# Editing a nanobody against a plasmid stabilization protein

A helical phenylalanine sat at the heart of this binding site, with three nanobody side chains resting against it. It belonged to the target, a plasmid stabilization system protein from the Terrabacteria group. All structures and binding effects here were computed, and none was measured in an experiment.

Target sequence: MTFQVEITPIAEAQIEQAYRWYRERNPEFADRWFRGLMNTIATLQEKPQRCALAVEHEIFPEEVRQLLYGKAKNVYRVLFAIRDDTVYVLYVRHSSQAPLTLNDVEELRGGI

Starting nanobody: EVQLVESGGGLVQAGGSLRLSCVASGINIENRVMAWYRQPPGNERDWVATIFGRSAFYADSVKGRFTVSRDNAKNTLYLQMNSLEPEDTATYYCWDITTDIWGQGTLVTVSS

Modelled complex:
């Protein structure tokens, strides 16, 4: 079964913020990073259930899984949910950021 | 054979609008990550916009002015460019991230 993959407004903003930060420092790396991220997210079209639950999965009312992207100091956590035949990428966070809390989620959703 | 062919470039006055097209053959664009890049005269290629599913991402320099879209029935990627500025002068390329195939480009010249 092939899944649709959608990126939520929150995750889009997080991707854009990270890309902007890299672009200011090393444009060539930023472009490679962005391409790799998009390719990695696209792999969720197949067997997204293979990904483990996110470490903070218990704060969500649904199963939230994570897919890791990157290496060394540039590792990101792609947090997603599977709803019917669609994968929703909910958050894209640098691995150095603390796991999401209920307060974090309410603030982010309130800002949508 | 995968081919991407850009068209719609030309000379336009600052403040004007132009729509670029990228017709794909040998691939189906519907679920692919596709992008627009541009190469200003004497410079490296710069990222302009990316489309993934229903999500679109834009470089800061074009956000709010450019819109990427696709028509799956025509297997065509579009870039609608509004409020054009002289710094938008470049050869514009479409790109399929999965195959790493580039089009041959279409020249956009924005006069002041």
């Amino acid at each position: 079964m092939t899944f649709q993959v959608e990126i939520t407004p929150i995750a889009e903003a997080q991707i854009e913020q990270a890309y902007r930060w890299y672009r200011e420092r090393n444009p060539e790396f930023a472009d490679r990073w962005f391409r790799g991220l998009m390719n990695t997210i696209a792999t969720l079209q197949e067997k997204p259930q293979r990904c483990a639950l996110a470490v903070e999965h218990e704060i969500f009312p649904e199963e939230v899984r994570q897919l890791l992207y990157g290496k060394a100091k540039n590792v990101y956590r792609v947090l997603f949910a599977i709803r019917d035949d669609t994968v929703y990428v909910l958050y894209v966070r640098h691995s150095s950021q603390a796991p999401l809390t209920l307060n974090d989620v309410e603030e982010l959703r309130g800002g949508i | 054979e995968v081919q991407l062919v850009e068209s719609g470039g030309g000379l336009v006055q600052a403040g004007g609008s132009l729509r670029l097209s990228c017709v794909a053959s040998g691939i189906n664009i519907e679920n692919r990550v596709m992008a627009w890049y541009r190469q200003p005269p004497g410079n490296e290629r710069d990222w302009v916009a990316t489309i993934f599913g229903r999500s679109a991402f834009y470089a800061d320099s074009v956000k709010g002015r450019f819109t990427v879209s696709r028509d799956n029935a025509k297997n065509t990627l579009y870039l609608q460019m509004n409020s054009l500025e002289p710094e938008d002068t470049a050869t514009y390329y479409c790109w399929d991230i999965t195959t790493d195939i580039w089009g041959q480009g279409t020249l956009v010249t924005v006069s002041s």

That phenylalanine, target F34, met binder W47, T50 and F57. The binder's CDR2 loop also reached the target strand around I7, its CDR3 lay against target R35 and N39, and its framework supplied salt bridges. Each candidate was made from the best design so far, called the working design, and edited positions always refer to the binder.

## N to G at position 31

Changing N to G at position 31 made predicted binding weaker. This CDR1 residue had made a backbone hydrogen bond to target Q45. Glycine keeps its backbone but adds flexibility, which may have loosened the loop, and the candidate could not be placed reliably.

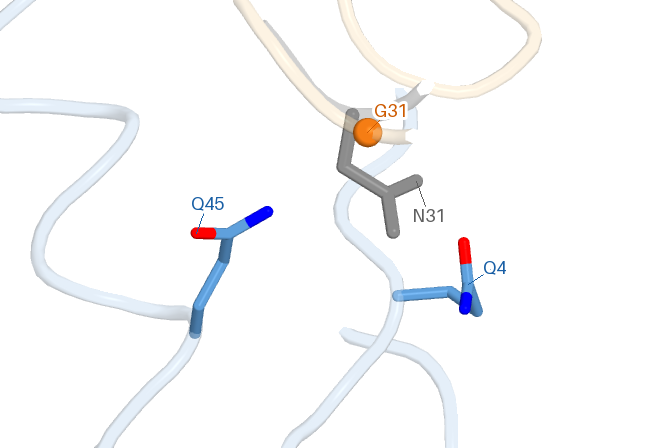
N to G at position 31 near target Q4 and Q45, with the old side chain gray, the new residue orange and the target blue. Here and below, any dashes link polar atoms that lie close in one sampled model; the text goes by what most predictions agree on, which may be fewer bonds.

## S to D at position 55, Y to F at position 58

The calculation strongly disfavored S to D at position 55 with Y to F at position 58. In CDR2, S55 had hydrogen-bonded to target E12 and the I7 backbone, while Y58 only grazed target E16. No dependable pose emerged. Aspartate could repel E12, though the two edits were not separated.

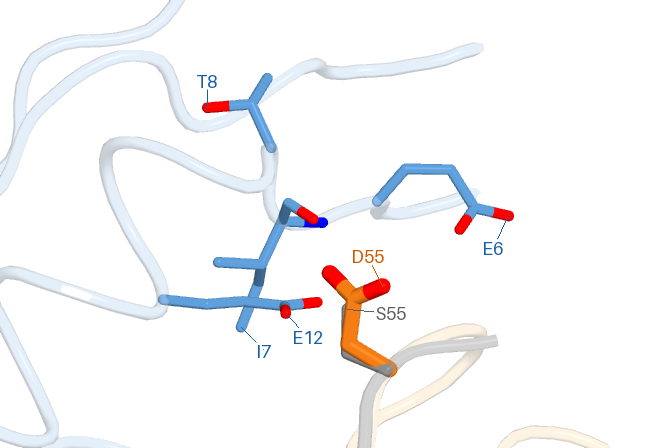
S to D at position 55, overlaid on the earlier pose near target I7 and E12.

## S to Y at position 55

With S to Y at position 55 alone, predicted binding was much weaker. Serine's short reach had put its hydroxyl right against the target strand. A tyrosine ring probably could not fit there while keeping those hydrogen bonds, and the binder's placement became uncertain.

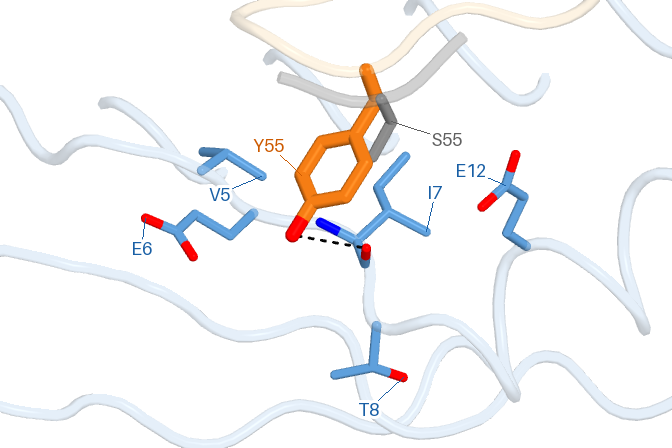
S to Y at position 55 beside target I7, T8 and E12.

## S to F at position 55, F to Y at position 57

Pairing S to F at position 55 with F to Y at position 57 was heavily disfavored. F57, also in CDR2, had nestled among target I7, E12, I15, E16 and F34. The edits removed one hydroxyl and added another in a largely nonpolar spot. Either could have hurt, and no reliable complex was available to tell them apart.

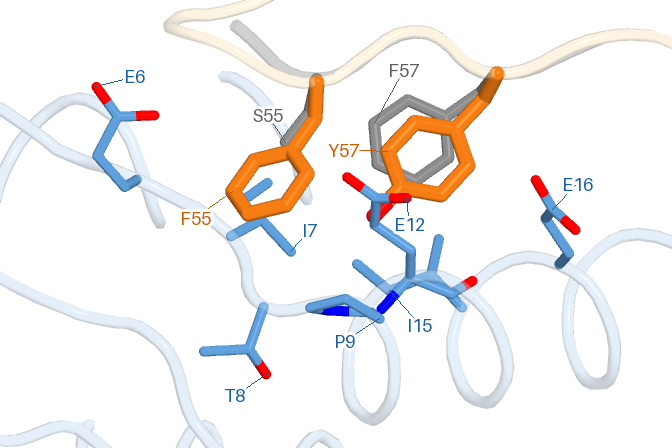
S to F at position 55 and F to Y at position 57, overlaid on the earlier pose near target I7, E12 and I15.

## E to R at position 30, A to T at position 56

Predicted binding became stronger with E to R at position 30 and A to T at position 56, and this became the working design. In CDR1, E30 had lacked a steady partner, whereas R30 brushed target Q4. In CDR2, T56 skimmed target E12 and E16 just as alanine had. Binder F52 lost its packing against target M38. These contacts do not explain the gain, and neither edit can take sole credit.

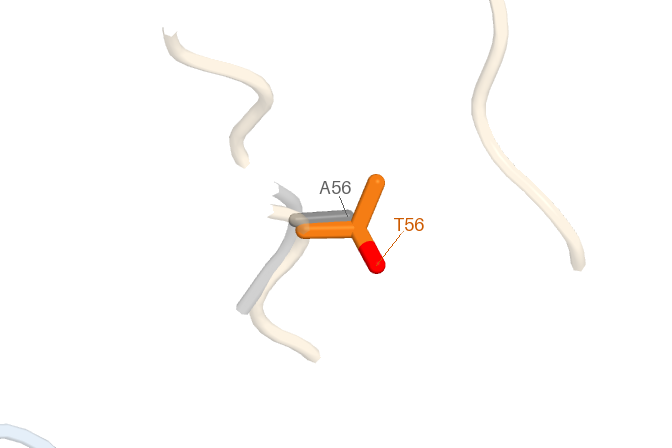
A to T at position 56, with no target residue near enough to draw.

## N to L at position 31, F to K at position 57

N to L at position 31 with F to K at position 57 left predicted binding far weaker. The binder had no trustworthy placement. Lysine would bring a charge to the nonpolar surface of target I7, I15 and F34, a likely cost, although the edit beside target Q45 may have contributed.

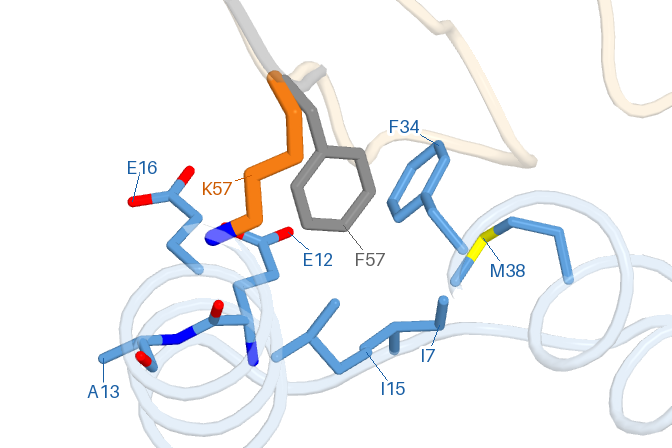
F to K at position 57, overlaid on the earlier pose near target I7, I15 and F34.

## F to M at position 57

On its own, F to M at position 57 was strongly disfavored. Methionine is hydrophobic too, yet the candidate found no convincing pose. The hollow between target I7, I15 and F34 seemed to need the broad, rigid shape of a ring as well as a nonpolar surface.

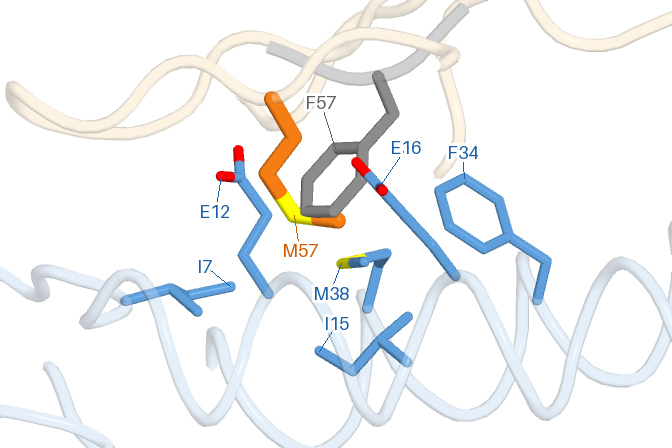
F to M at position 57 among target I7, I15, F34 and M38.

## N to T at position 31, F to R at position 52

Predicted binding fell sharply with N to T at position 31 and F to R at position 52. In CDR2, F52 had covered target V5, I7, I41 and A42, a patch with little to offer a charge. That may explain the loss, but the pose was unresolved and the threonine's share is unknown.

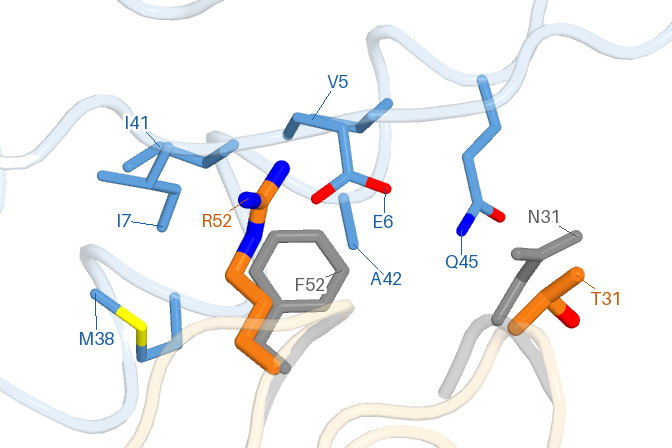
F to R at position 52 and N to T at position 31, overlaid on the earlier pose near target V5, I41 and Q45.

## G to S at position 53, F to M at position 57

Combining G to S at position 53 with F to M at position 57 gave much weaker predicted binding. The pose shifted, and S53 in CDR2 gained a hydrogen bond to target E12, but M57 kept only target F34 of the ring's former partners. Binder V33, F52 and R54 also lost contacts. The new bond apparently could not make up for the missing ring.

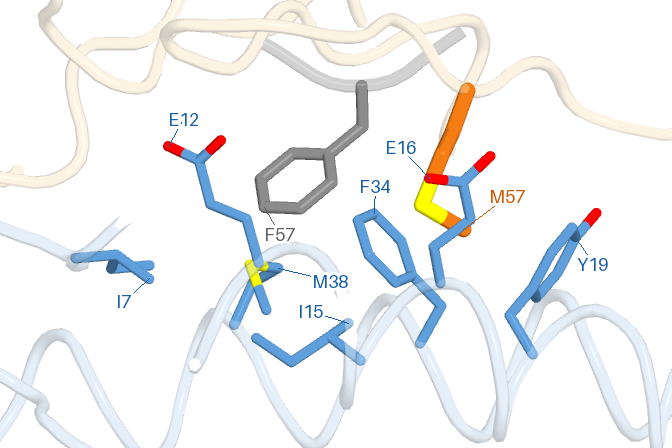
F to M at position 57 near target I15, Y19 and F34.

## F to Y at position 57, I to V at position 97

The calculation heavily disfavored F to Y at position 57 with I to V at position 97. In a shifted pose, Y57 lay against target Y19 and R23, while V97 in CDR3 met target D31 and made a backbone hydrogen bond to R35. Binder N31, R54 and S55 lost hydrogen bonds. Tyrosine's hydroxyl may have driven the ring from its hollow, though that edit was not isolated.

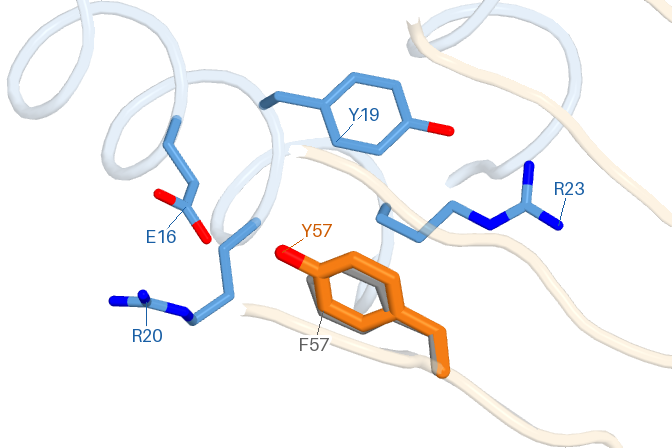
F to Y at position 57 near target Y19 and R23, with the old binder overlaid on the new pose.

## N to L at position 28, R to K at position 30

N to L at position 28 with R to K at position 30 was favored, and both edits were carried forward. Neither new CDR1 residue touched the target steadily. Elsewhere, binder F52 and F57 gained packing against target M38, and S55 against target I7. Binder F52 left target I7 and I41, and R54 lost a backbone hydrogen bond to target E6. Any benefit seems to have been indirect.

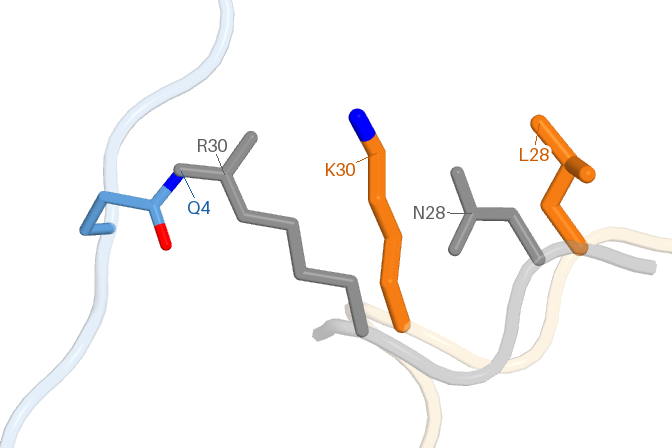
N to L at position 28 and R to K at position 30, with target Q4.

## K to R at position 30

Reverting K to R at position 30 weakened predicted binding, so lysine stayed. Arginine again brushed target Q4, and binder F52 regained target I7. With L28 present, the calculation thus preferred lysine, for reasons the contacts do not reveal.

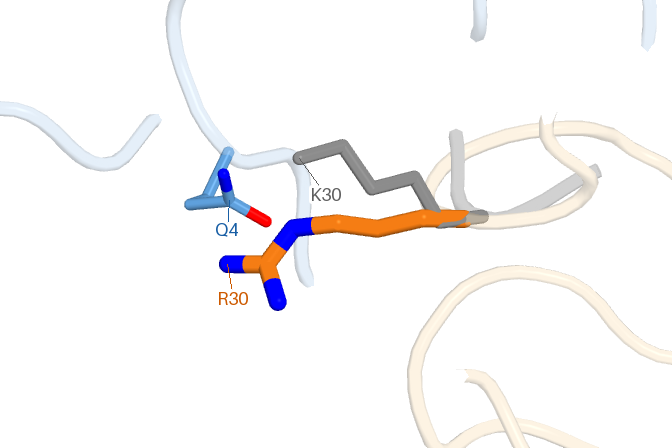
K to R at position 30 beside target Q4.

## I to L at position 97

I to L at position 97 strengthened predicted binding and joined the working design. Leucine kept the packing against target R35 and N39, though a backbone hydrogen bond to N39 disappeared. Binder framework residue Y37 gained a hydrogen bond to target D31. Moving the side chain's branch away from the backbone may have let CDR3 settle better against the helix.

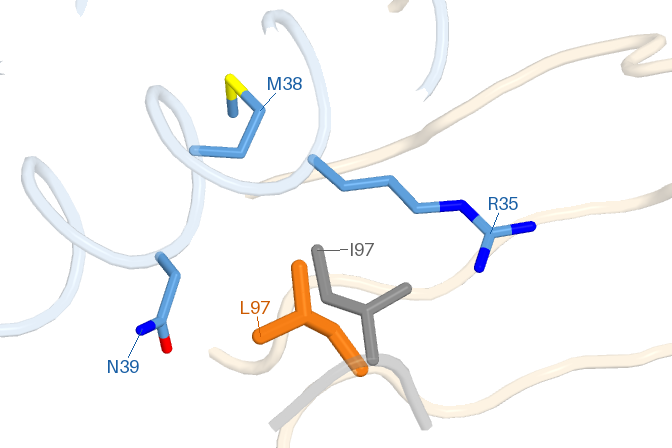
I to L at position 97 beside target R35, M38 and N39.

## N to L at position 31, F to D at position 57

Predicted binding was far weaker after N to L at position 31 and F to D at position 57. The binder adopted a different pose, with D57 only grazing target R23. L31 took over the ring's former partners, target I7, E12, I15 and M38, suggesting that this patch preferred a nonpolar occupant to a carboxylate.

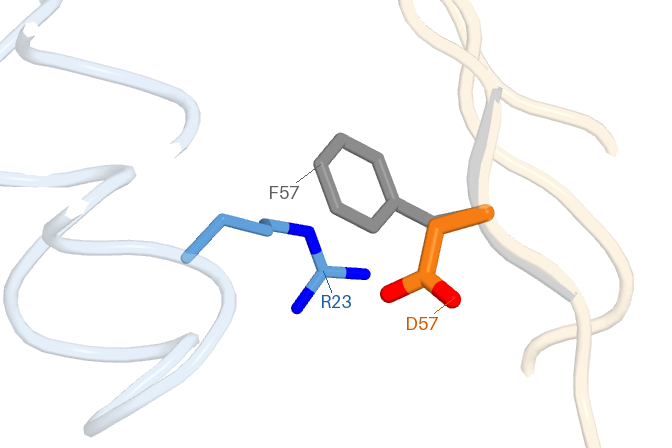
F to D at position 57 near target R23, with the old binder overlaid on the new pose.

## F to S at position 52, W to G at position 95

F to S at position 52 with W to G at position 95 was strongly disfavored. F52 had covered target V5, M38 and A42, and W95 in CDR3 had leaned on target R35. Removing both rings probably stripped away too much packing surface, and no credible pose remained.

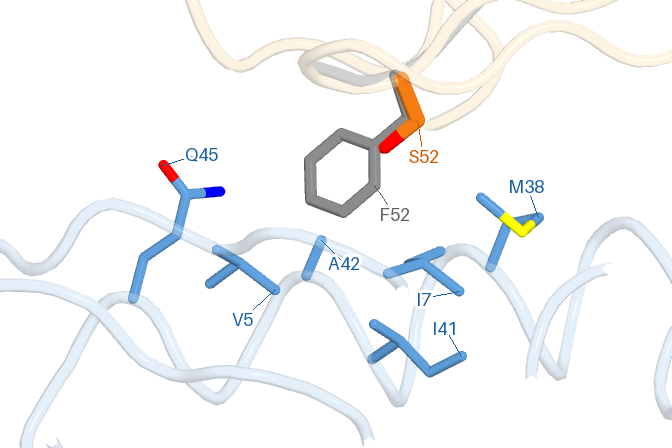
F to S at position 52, overlaid on the earlier pose near target V5, M38 and A42.

## I to V at position 29, F to L at position 52

Together, I to V at position 29 and F to L at position 52 made predicted binding much weaker. Position 29 in CDR1 had no steady target partner before or after. L52 met target I7 and I41 instead of V5, M38 and A42. Binder D100 gained a salt bridge to target R35 and L97 reached target M38, but binder Y37 lost its hydrogen bonds. Leucine may have filled the patch poorly, or valine may have altered CDR1.

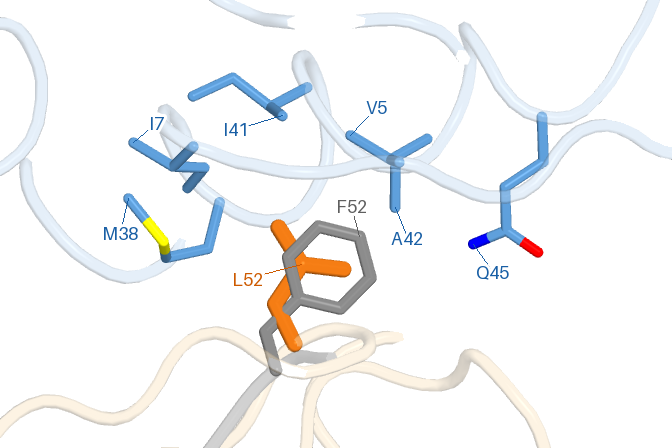
F to L at position 52 among target V5, I7, I41 and A42.

## F to T at position 57, W to I at position 95

The candidate with F to T at position 57 and W to I at position 95 was heavily disfavored. Its placement was uncertain. These smaller, branched side chains probably could not replace the flat rings that had rested against target F34 and R35.

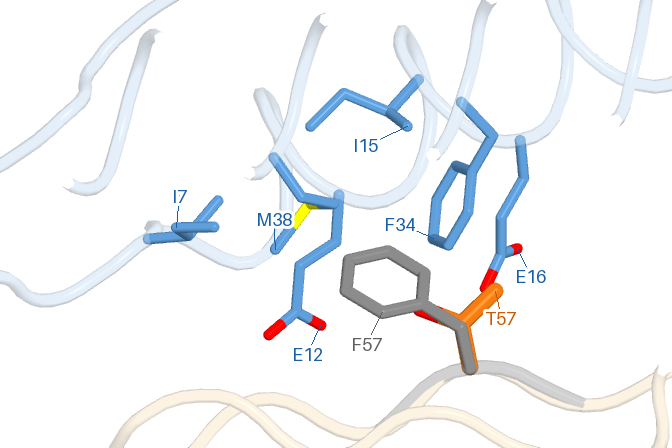
F to T at position 57, overlaid on the earlier pose near target I7, I15 and F34.

## S to R at position 55, L to Y at position 97

Far weaker predicted binding followed S to R at position 55 with L to Y at position 97. Arginine could in principle pair with target E12, but no reliable pose formed. Crowding against target I7 is plausible, as is a poor fit for tyrosine against target R35 and N39.

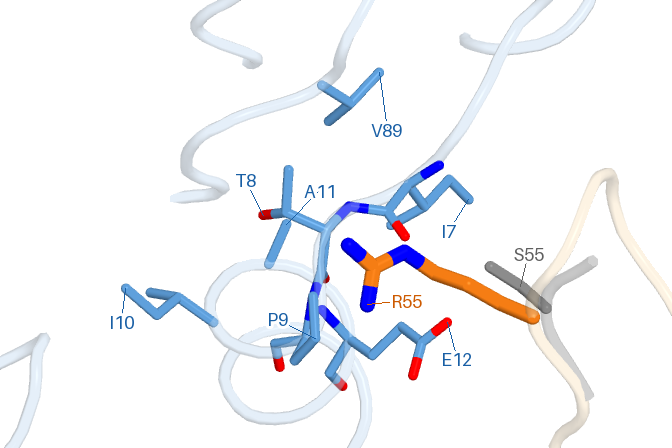
S to R at position 55, overlaid on the earlier pose near target I7, T8 and E12.

## S to Y at position 55, revisited

Tried on the updated working design, S to Y at position 55 was again strongly disfavored. The binder once more lacked a dependable pose, suggesting that the intervening edits had made no room for a ring beside target I7 and E12.

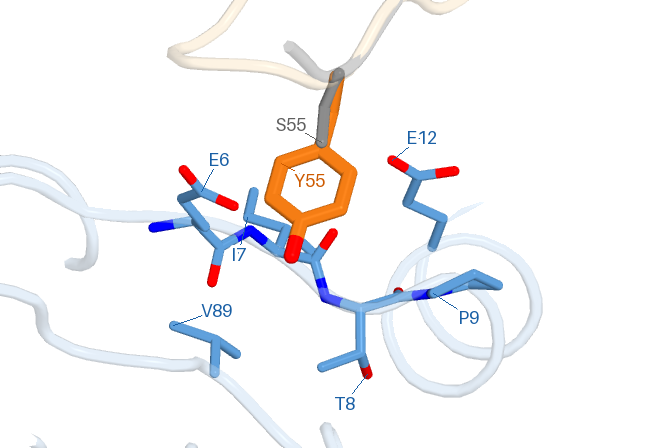
S to Y at position 55, overlaid on the earlier pose near target I7, P9 and E12.

## What this target wants from a binder

The best design carried N to L at position 28, E to K at position 30 (by way of R), A to T at position 56 and I to L at position 97. Its predicted binding was much stronger than the starting nanobody's, and its interface was modelled with confidence.

Final nanobody: EVQLVESGGGLVQAGGSLRLSCVASGILIKNRVMAWYRQPPGNERDWVATIFGRSTFYADSVKGRFTVSRDNAKNTLYLQMNSLEPEDTATYYCWDLTTDIWGQGTLVTVSS

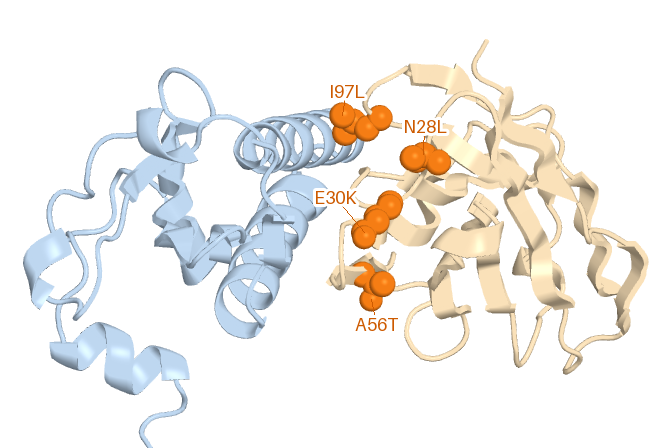
The final complex, with the target pale blue, the binder pale orange and side chains that differ from the start as orange spheres.

The predictions favored an interface built around CDR2: phenylalanine at position 57 among target I7, I15, F34 and M38, another at position 52 over target V5, M38 and A42, and a small serine at position 55 hydrogen-bonding to target E12 and the I7 backbone. The evidence for F52 was less direct, since it was only edited alongside other positions.

Around that core, the calculation preferred leucine to isoleucine at position 97, with W95 beside it on target R35, and lysine to arginine at position 30. It also preferred asparagine to glycine at position 31, next to target Q45. In the binder's framework, W47 packed against the target, Y37 made hydrogen bonds, and D60 and K63 formed salt bridges, though none of these was edited.

The predictions argued against bulk or charge at position 55 and against replacing either phenylalanine, even with a similar residue. The favored edits all left those three residues in place and adjusted their surroundings.